# Antibody side chains against a Campylobacter RepL domain protein

The target was a plasmid replication protein RepL domain-containing protein from Campylobacter, possibly just one domain of it.

Target sequence: MSNINSLEIYKKILGDKKVSVIEFLAKNHDKNGFITLSVNEICTLTNTSKPTVIQTLKLLDEKFVLKKIKNGVYKLNL

Starting antibody Fv: VH: QVQLVQSGAEVKKPGASVKVSCKAFGYNFTNYLMHWVRQAPGQGLEWVGWIYFDLGITNYAQKFQGRVTMTRDTSISTAYMELSRLRSDDTAVYYCARADVGKRYFDIWGQGTMVTVSS VL: DIQMTQSPSSVSASVGDRVTIACRASESTDDPPNWYQQRPGKAPQLLIYANDKLHSGVPSRFSGSGSGTDFTLTINSLQPEDFATYYCQQLSEFIGTFGGGTKLEIK

Modelled complex:
């Protein structure tokens, strides 16, 4: 299945947990690209450690994929 | 058009288990939690726990830890709550209710399933 | 976890009256409460979300207000269909906490 190859590549680059967090964020935003979830809530729904979630959010902010507006509020650059 | 339809009433003896189903219609459940809430006759609402449909992750109220199991079958858009080692004070109406992951309220409730535990 | 305390536990009122129901959280949070209406023999229904926002289809005679730990539901010009039990609720970090309920009865 051709679709699995790109996801497996991302998992090899970033690790399974960071990819899981990224996919969760891509699914769980409002129509304007806002994500209103605390770090703890993201940890809970992705079954991922707090350091890993924080690192993932920081990476996405550094790469301009999203912007942290304030604690618990993020905006996807879509 | 969006609705939650629950399985029918159950009568059980103490010590048995019960499994209640909640089938979702009219929406994509991947962005939703399914919560379970119960109500003993003449009493208030008591939160039991939730399941996240997408990943199957669960969280239970401490009172039910070790006795409740929540599962889902994504192919038929159905959530389940199983309660084991039933006792008479588990007699209640059991509701499923959905919550959008990004929101902080239950917008749709199932009709309820009466579970009666009697000798 | 947060405890939600409702008062009164019951109230008797007549059609046309104004009724106020109180809900107190055990500690202050940034999570605004919700209100649910439950008619006898029926499932609860969302009435007000995020403290003061009416759910779709809810009559404007219902309103929510409050801040900090103290919140109220107000029903202006009570109608026969409003005789029900009302629950406040918080959903903080996906943990649902309900108040004990307020039964509104016809006088």
């Amino acid at each position: 299945m051709s679709n699995i190859n790109s996801l497996e590549i991302y998992k090899k680059i970033l690790g399974d947990k960071k990819v899981s967090v990224i996919e969760f964020l891509a699914k769980n935003h409002d129509k304007n690209g806002f994500i209103t979830l605390s770090v703890n809530e993201i940890c809970t729904l992705t079954n991922t450690s707090k350091p890993t979630v924080i690192q993932t959010l920081k990476l996405l902010d550094e790469k301009f994929v999203l912007k942290k507006i304030k604690n618990g509020v993020y905006k996807l650059n879509l | 058009q969006v609705q939650l339809v629950q399985s029918g009433a159950e009568v059980k003896k103490p010590g048995a288990s019960v499994k209640v189903s909640c089938k979702a219609f009219g929406y994509n459940f991947t962005n939703y939690l399914m919560h379970w809430v119960r109500q003993a006759p003449g009493q208030g609402l008591e939160w039991v726990g939730w399941i996240y449909f997408d990943l199957g992750i669960t969280n239970y109220a401490q009172k039910f830890q070790g006795r409740v199991t929540m599962t889902r079958d994504t192919s038929i858009s159905t959530a389940y709550m199983e309660l084991s080692r039933l006792r008479s004070d588990d007699t209640a109406v059991y509701y499923c209710a959905r919550a959008d992951v990004g929101k902080r309220y239950f917008d749709i409730w199932g009709q309820g399933t009466m579970v009666t535990v009697s000798s | 976890d947060i405890q939600m305390t409702q008062s009164p536990s019951s109230v008797s009122a007549s059609v046309g009256d104004r009724v106020t129901i109180a809900c107190r959280a055990s500690e202050s949070t940034d999570d605004p409460p919700n209100w649910y209406q439950q008619r006898p023999g029926k499932a609860p229904q969302l009435l007000i979300y995020a403290n003061d926002k009416l759910h779709s289809g809810v009559p404007s005679r219902f309103s929510g207000s409050g801040s900090g730990t103290d919140f109220t539901l107000t029903i202006n010009s009570l109608q026969p269909e409003d005789f029900a039990t009302y629950y406040c609720q918080q959903l903080s970090e996906f943990i649902g906490t309900f108040g004990g309920g307020t039964k509104l009865e016809i006088k």

The target site combined helical residues (Phe24, Lys27, Asn40, Glu41, Thr44 to Thr46), a strand (Phe34 to Thr36) and neighboring loops. Numbering is sequential along each chain, and antibody residues are marked VH or VL. None of these antibodies was made or assayed; all structures and binding effects were predicted.

## 1. VH position 31

The starting design had no reliable binding pose, and so no assignable contacts. Swapping VH asparagine 31 to arginine, in CDR-H1, gave a variant that ranked better and became the current lead. The arginine hydrogen-bonded to the backbone of target His29, plausibly helped by its longer reach.

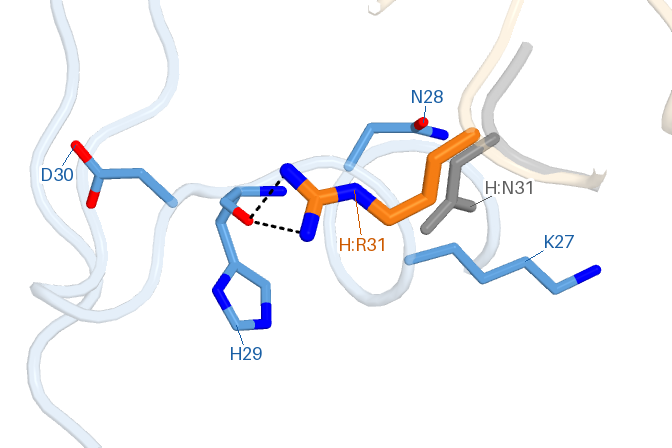
VH asparagine 31 (gray, old) to arginine (orange, new), beside target Lys27 to Asp30 (blue). Throughout, dashed lines are the polar contacts of just the one model drawn; the discussion ignores those that don't recur across predictions.

## 2. VH position 104

In CDR-H3, VH arginine 104 to glutamate replaced a residue that hydrogen-bonded to the target's Thr36 backbone and formed a salt bridge with its Glu41. Predicted affinity was far lower, and the swap was dropped. No dependable pose emerged, probably because attraction to target Glu41 had become repulsion.

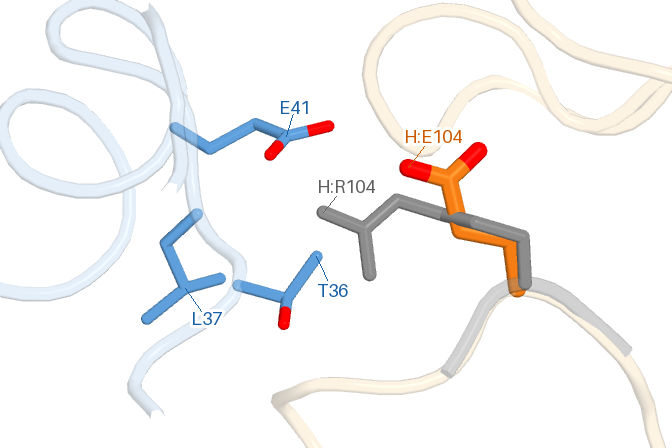
VH arginine 104 to glutamate, overlaid on the earlier pose, with target Thr36, Leu37 and Glu41.

## 3. VH position 50

VH tryptophan 50 to aspartate changed a CDR-H2 residue resting against target Thr44 and Leu45. The calculation strongly disfavored it, so tryptophan stayed. The variant could not be placed with confidence; a small, charged side chain presumably made poor cover for a nonpolar patch.

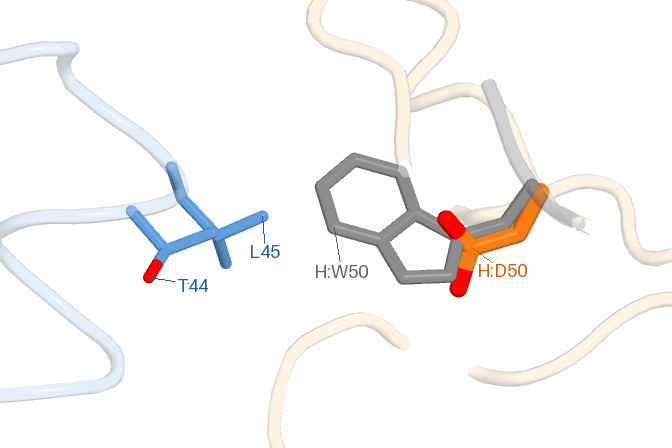
VH tryptophan 50 to aspartate, overlaid on the earlier pose, with target Thr44 and Leu45.

## 4. VH position 54

VH aspartate 54 to glutamine, in CDR-H2, altered the salt-bridge partner of target Lys27. The variant ranked far worse and was set aside. Its binding mode was uncertain, suggesting that a longer, neutral amide could not stand in for the negative charge.

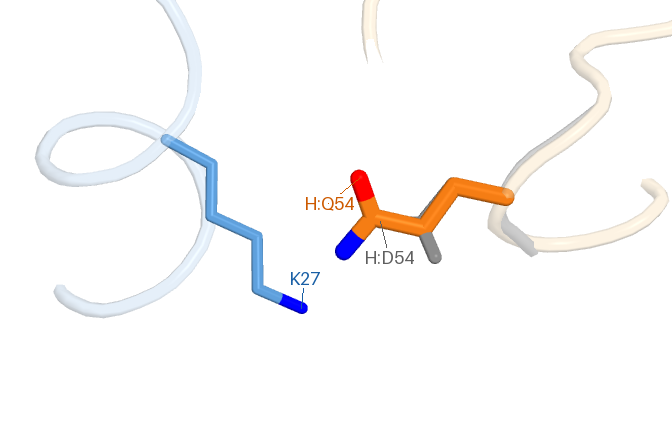
VH aspartate 54 to glutamine, overlaid on the earlier pose, with target Lys27.

## 5. VH position 31

VH arginine 31 to tryptophan exchanged the residue bonded to the backbone of target His29. Predicted affinity fell sharply, and arginine was retained. No convincing pose remained, perhaps because the bulky, rigid double ring could not fit where a flexible chain had.

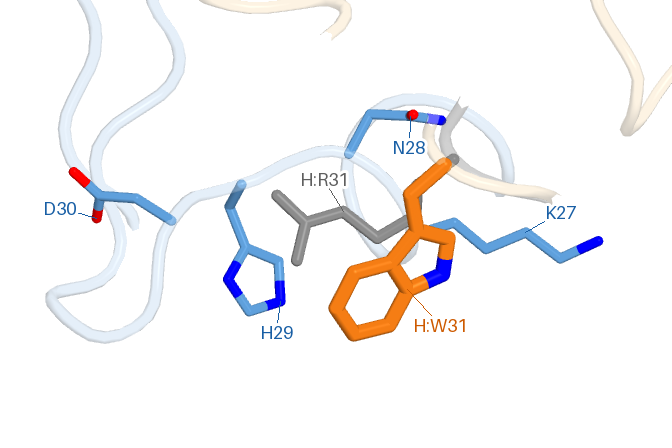
VH arginine 31 to tryptophan, with target Lys27 to Asp30.

## 6. VH position 102

VH glycine 102 to leucine added a side chain where CDR-H3 only grazed target Thr36. Strongly favored by the calculation, this variant became the current lead.

The leucine nestled against target Asn28, His29, Asp30 and Leu37, while its backbone hydrogen-bonded to target Thr36. Elsewhere, the VL Glu93 backbone gained a hydrogen bond to target Glu41, and VH Ile57 lost contact with target Leu45. Filling space that glycine left empty probably drove the improvement.

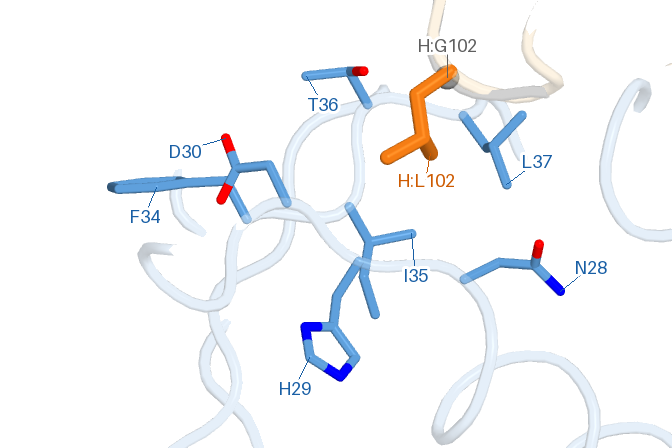
VH glycine 102 to leucine, with target Asn28 to Asp30 and Phe34 to Leu37.

## 7. VH position 52

VH tyrosine 52 to phenylalanine removed the hydroxyl from a CDR-H2 residue that touched target Phe24 and Leu45 and hydrogen-bonded to target Asn28. The ranking hardly moved, and the current lead stood. Phenylalanine kept both ring contacts without the hydrogen bond, implying that the hydroxyl added little.

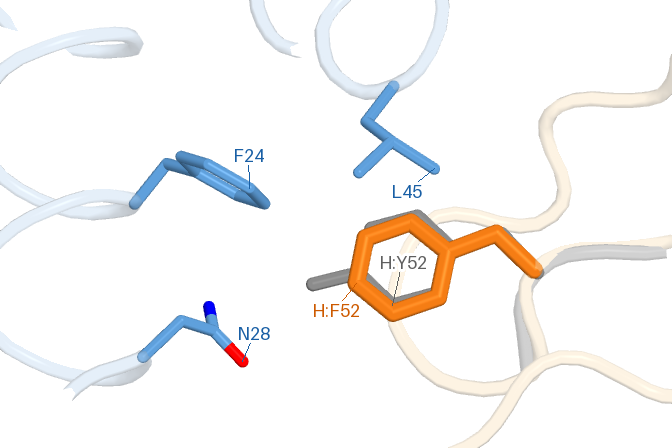
VH tyrosine 52 to phenylalanine, with target Phe24, Asn28 and Leu45.

## 8. VH position 102

VH leucine 102 to isoleucine reshaped the side chain lying against target Asn28 to Asp30 and Leu37. It ranked far worse, so leucine remained.

Isoleucine reached target Ile35 but lost the target Asp30 contact and the backbone bond to target Thr36. VH Ile57 and VH Val101 gained packing, while VL Glu93 let go of target Asn40. Because these side chains are isomers, shape was the likely cause: branching nearer the backbone may have shifted the loop.

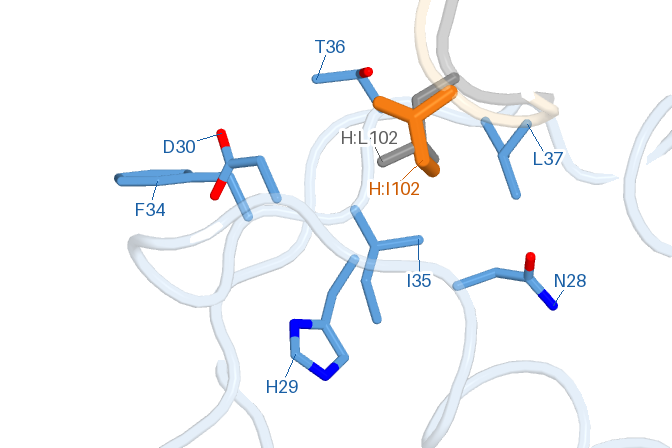
VH leucine 102 to isoleucine, with target Asn28 to Asp30 and Phe34 to Leu37.

## 9. VH position 54 and VL position 94

This variant combined VH aspartate 54 to alanine with VL phenylalanine 94 to leucine. The aspartate had paired with target Lys27, and the CDR-L3 ring had covered target Leu37, Glu41 and Leu45. Predicted affinity was lower, and neither swap was kept.

Alanine made no lasting contact, and leucine missed target Leu37. VH Val101 traded target Leu45 for Phe24, and VL Glu93 stopped packing against target Glu41. The lost charge, the smaller hydrophobic side chain or both could have been responsible.

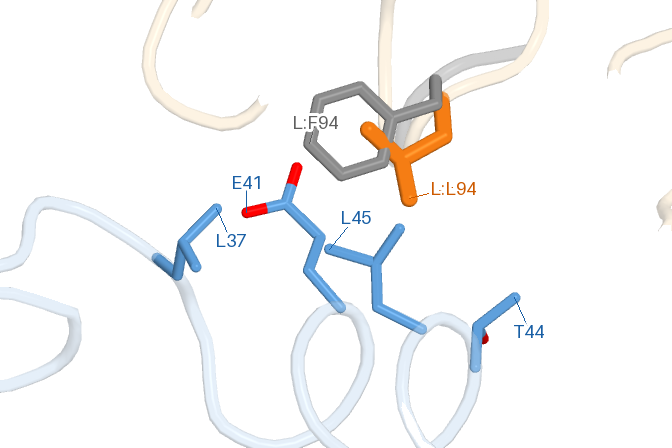
VL phenylalanine 94 to leucine, with target Leu37, Glu41, Thr44 and Leu45.

## 10. VH positions 57 and 102

VH isoleucine 57 to aspartate, in CDR-H2, accompanied VH leucine 102 to asparagine. On the target, the isoleucine had touched Thr46 and Asn47, and the leucine Asn28 to Asp30 and Leu37. The pair was heavily disfavored by the calculation and discarded.

Aspartate only skimmed target Thr44 to Asn47, while asparagine hydrogen-bonded to the target backbone at Asn28 and Thr36. Polar contacts apparently could not repay the lost packing, though neither swap's share was isolated.

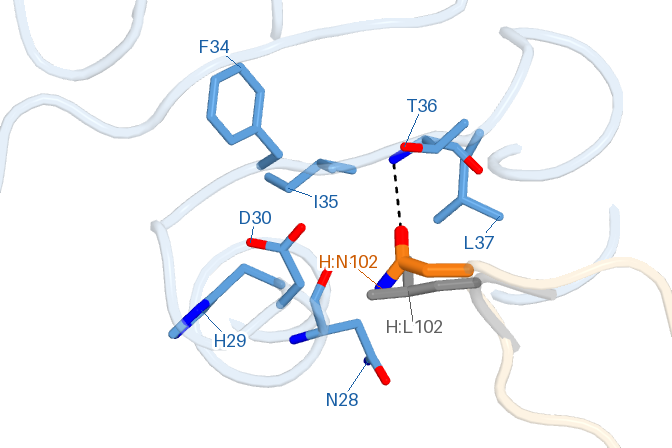
VH leucine 102 to asparagine, with target Asn28 to Asp30 and Phe34 to Leu37.

## 11. VL position 93

VL glutamate 93 to glycine removed a CDR-L3 side chain that hydrogen-bonded to target Asn40 and leaned on target Asn40 and Glu41. Predicted affinity was essentially unchanged, and glutamate stayed. Only the backbone hydrogen bond to target Glu41 survived, so the side chain seemed to offer little net benefit.

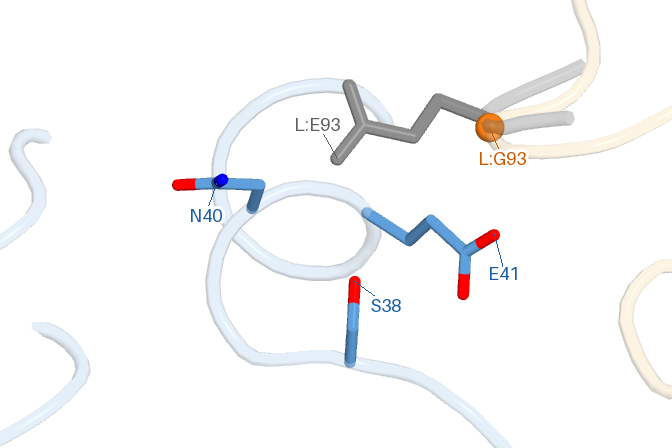
VL glutamate 93 to glycine, with target Ser38, Asn40 and Glu41.

## 12. VH position 55 and VL position 92

VH leucine 55 to asparagine, in CDR-H2, came with VL serine 92 to tyrosine, in CDR-L3. The leucine had brushed target Leu45 and Thr46; the serine had no consistent target contact. The variant ranked better, and both swaps entered the current lead.

Asparagine hydrogen-bonded to the backbone of target Leu45, tyrosine found no steady partner, and VL Glu93 lost its backbone bond to target Glu41. The new hydrogen bond was a plausible explanation, but neither swap was tried alone.

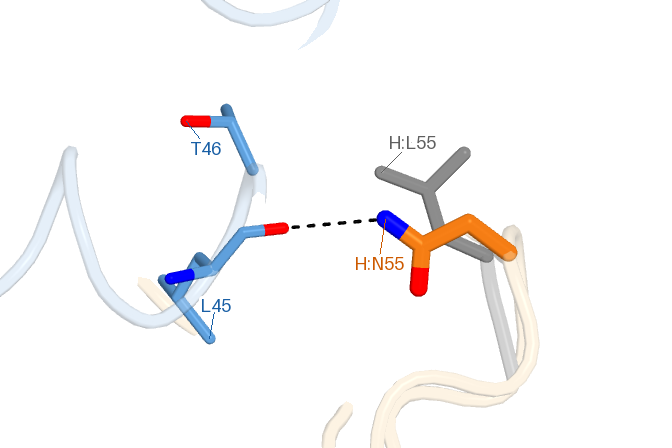
VH leucine 55 to asparagine, with target Leu45 and Thr46.

## 13. VH position 57

VH isoleucine 57 to valine shortened the side chain touching target Thr46 and Asn47. The calculation had no clear preference, leaving isoleucine in place. Valine kept only target Asn47, and VH Val101 lost contact with target Leu45, suggesting some tolerance for looser packing here.

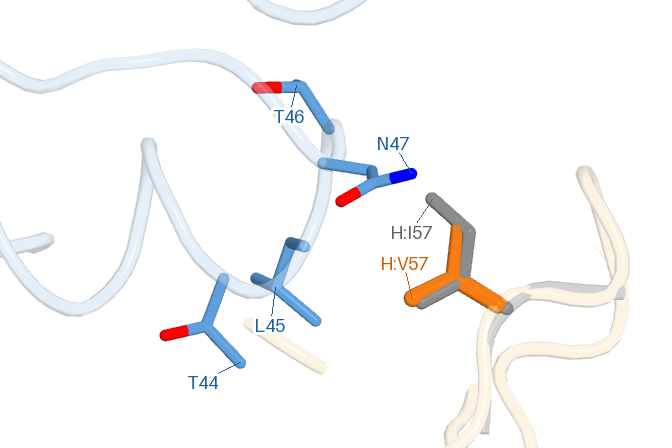
VH isoleucine 57 to valine, with target Thr44 to Asn47.

## 14. VH position 102

VH leucine 102 to lysine put a charge on the residue contacting target Asn28 to Asp30, Thr36 and Leu37. Predicted affinity was much lower, and the swap was rejected. Lysine retained only target Asn28 and His29, while VH Arg31 lost its bond to the latter. A flexible, charged chain probably filled this space less snugly than leucine.

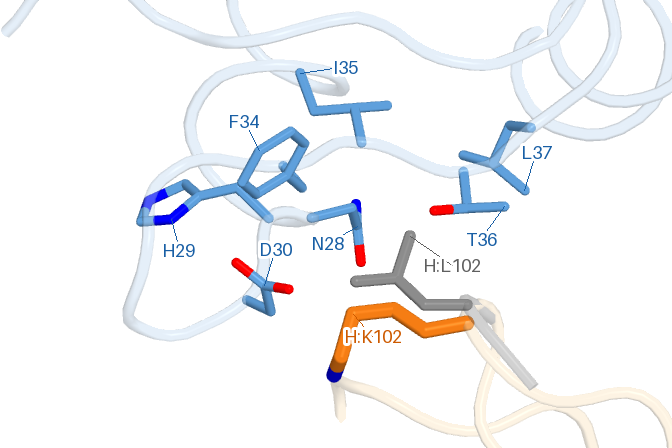
VH leucine 102 to lysine, with target Asn28 to Asp30 and Phe34 to Leu37.

## 15. VH positions 31 and 55

VH arginine 31 to tyrosine and VH asparagine 55 to valine replaced residues hydrogen-bonded to the target backbone at His29 and Leu45, respectively. The variant ranked about level with the current lead and was not adopted.

Both bonds disappeared: tyrosine lay against target Lys27, and valine scarcely reached target Leu45. VH Thr30 gained a hydrogen bond to target Lys27, while VH Ile57 lost target Asn47. Gains and losses may have canceled.

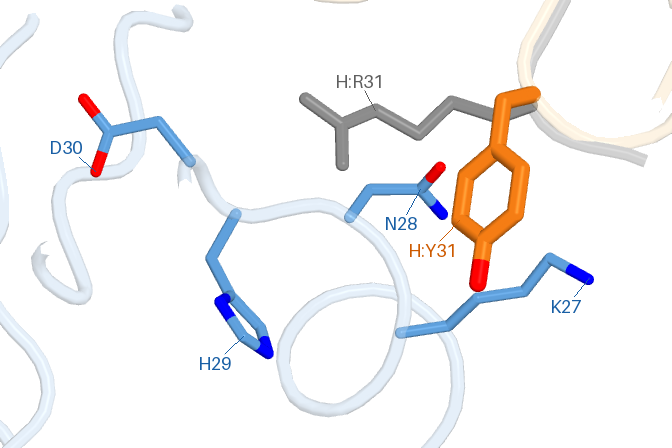
VH arginine 31 to tyrosine, with target Lys27 to Asp30.

## What the predictions favored

Variant 12 was the best overall, ranking far better than the start, with a confidently predicted interface. It differed by VH Arg31, VH Asn55, VH Leu102 and VL Tyr92.

Final design: VH: QVQLVQSGAEVKKPGASVKVSCKAFGYNFTRYLMHWVRQAPGQGLEWVGWIYFDNGITNYAQKFQGRVTMTRDTSISTAYMELSRLRSDDTAVYYCARADVLKRYFDIWGQGTMVTVSS VL: DIQMTQSPSSVSASVGDRVTIACRASESTDDPPNWYQQRPGKAPQLLIYANDKLHSGVPSRFSGSGSGTDFTLTINSLQPEDFATYYCQQLYEFIGTFGGGTKLEIK

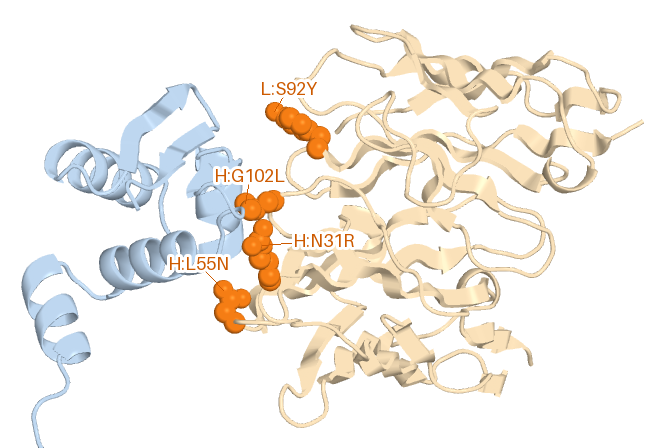
The final complex, with the target pale blue, the antibody pale orange and side chains changed from the start as orange spheres.

The predictions favored leucine at VH 102, fitted between the target's Asn28 to Asp30 loop and Leu37. Around target Leu45 they favored nonpolar cover, notably VH Trp50, alongside rings at VH 52 and VL 94. Complementary charges flanked this packing, with VH Arg104 facing target Glu41 and VH Asp54 facing target Lys27. VH Arg31 and VH Asn55 bonded to the target backbone, though they could be replaced together. The VH Tyr52 hydroxyl, the VL Glu93 side chain and the extra methyl of VH Ile57 mattered little.

By these calculations, the choices to avoid were glycine, isoleucine, lysine and possibly asparagine at VH 102, tryptophan at VH 31, aspartate at VH 50, and swaps that broke either salt bridge.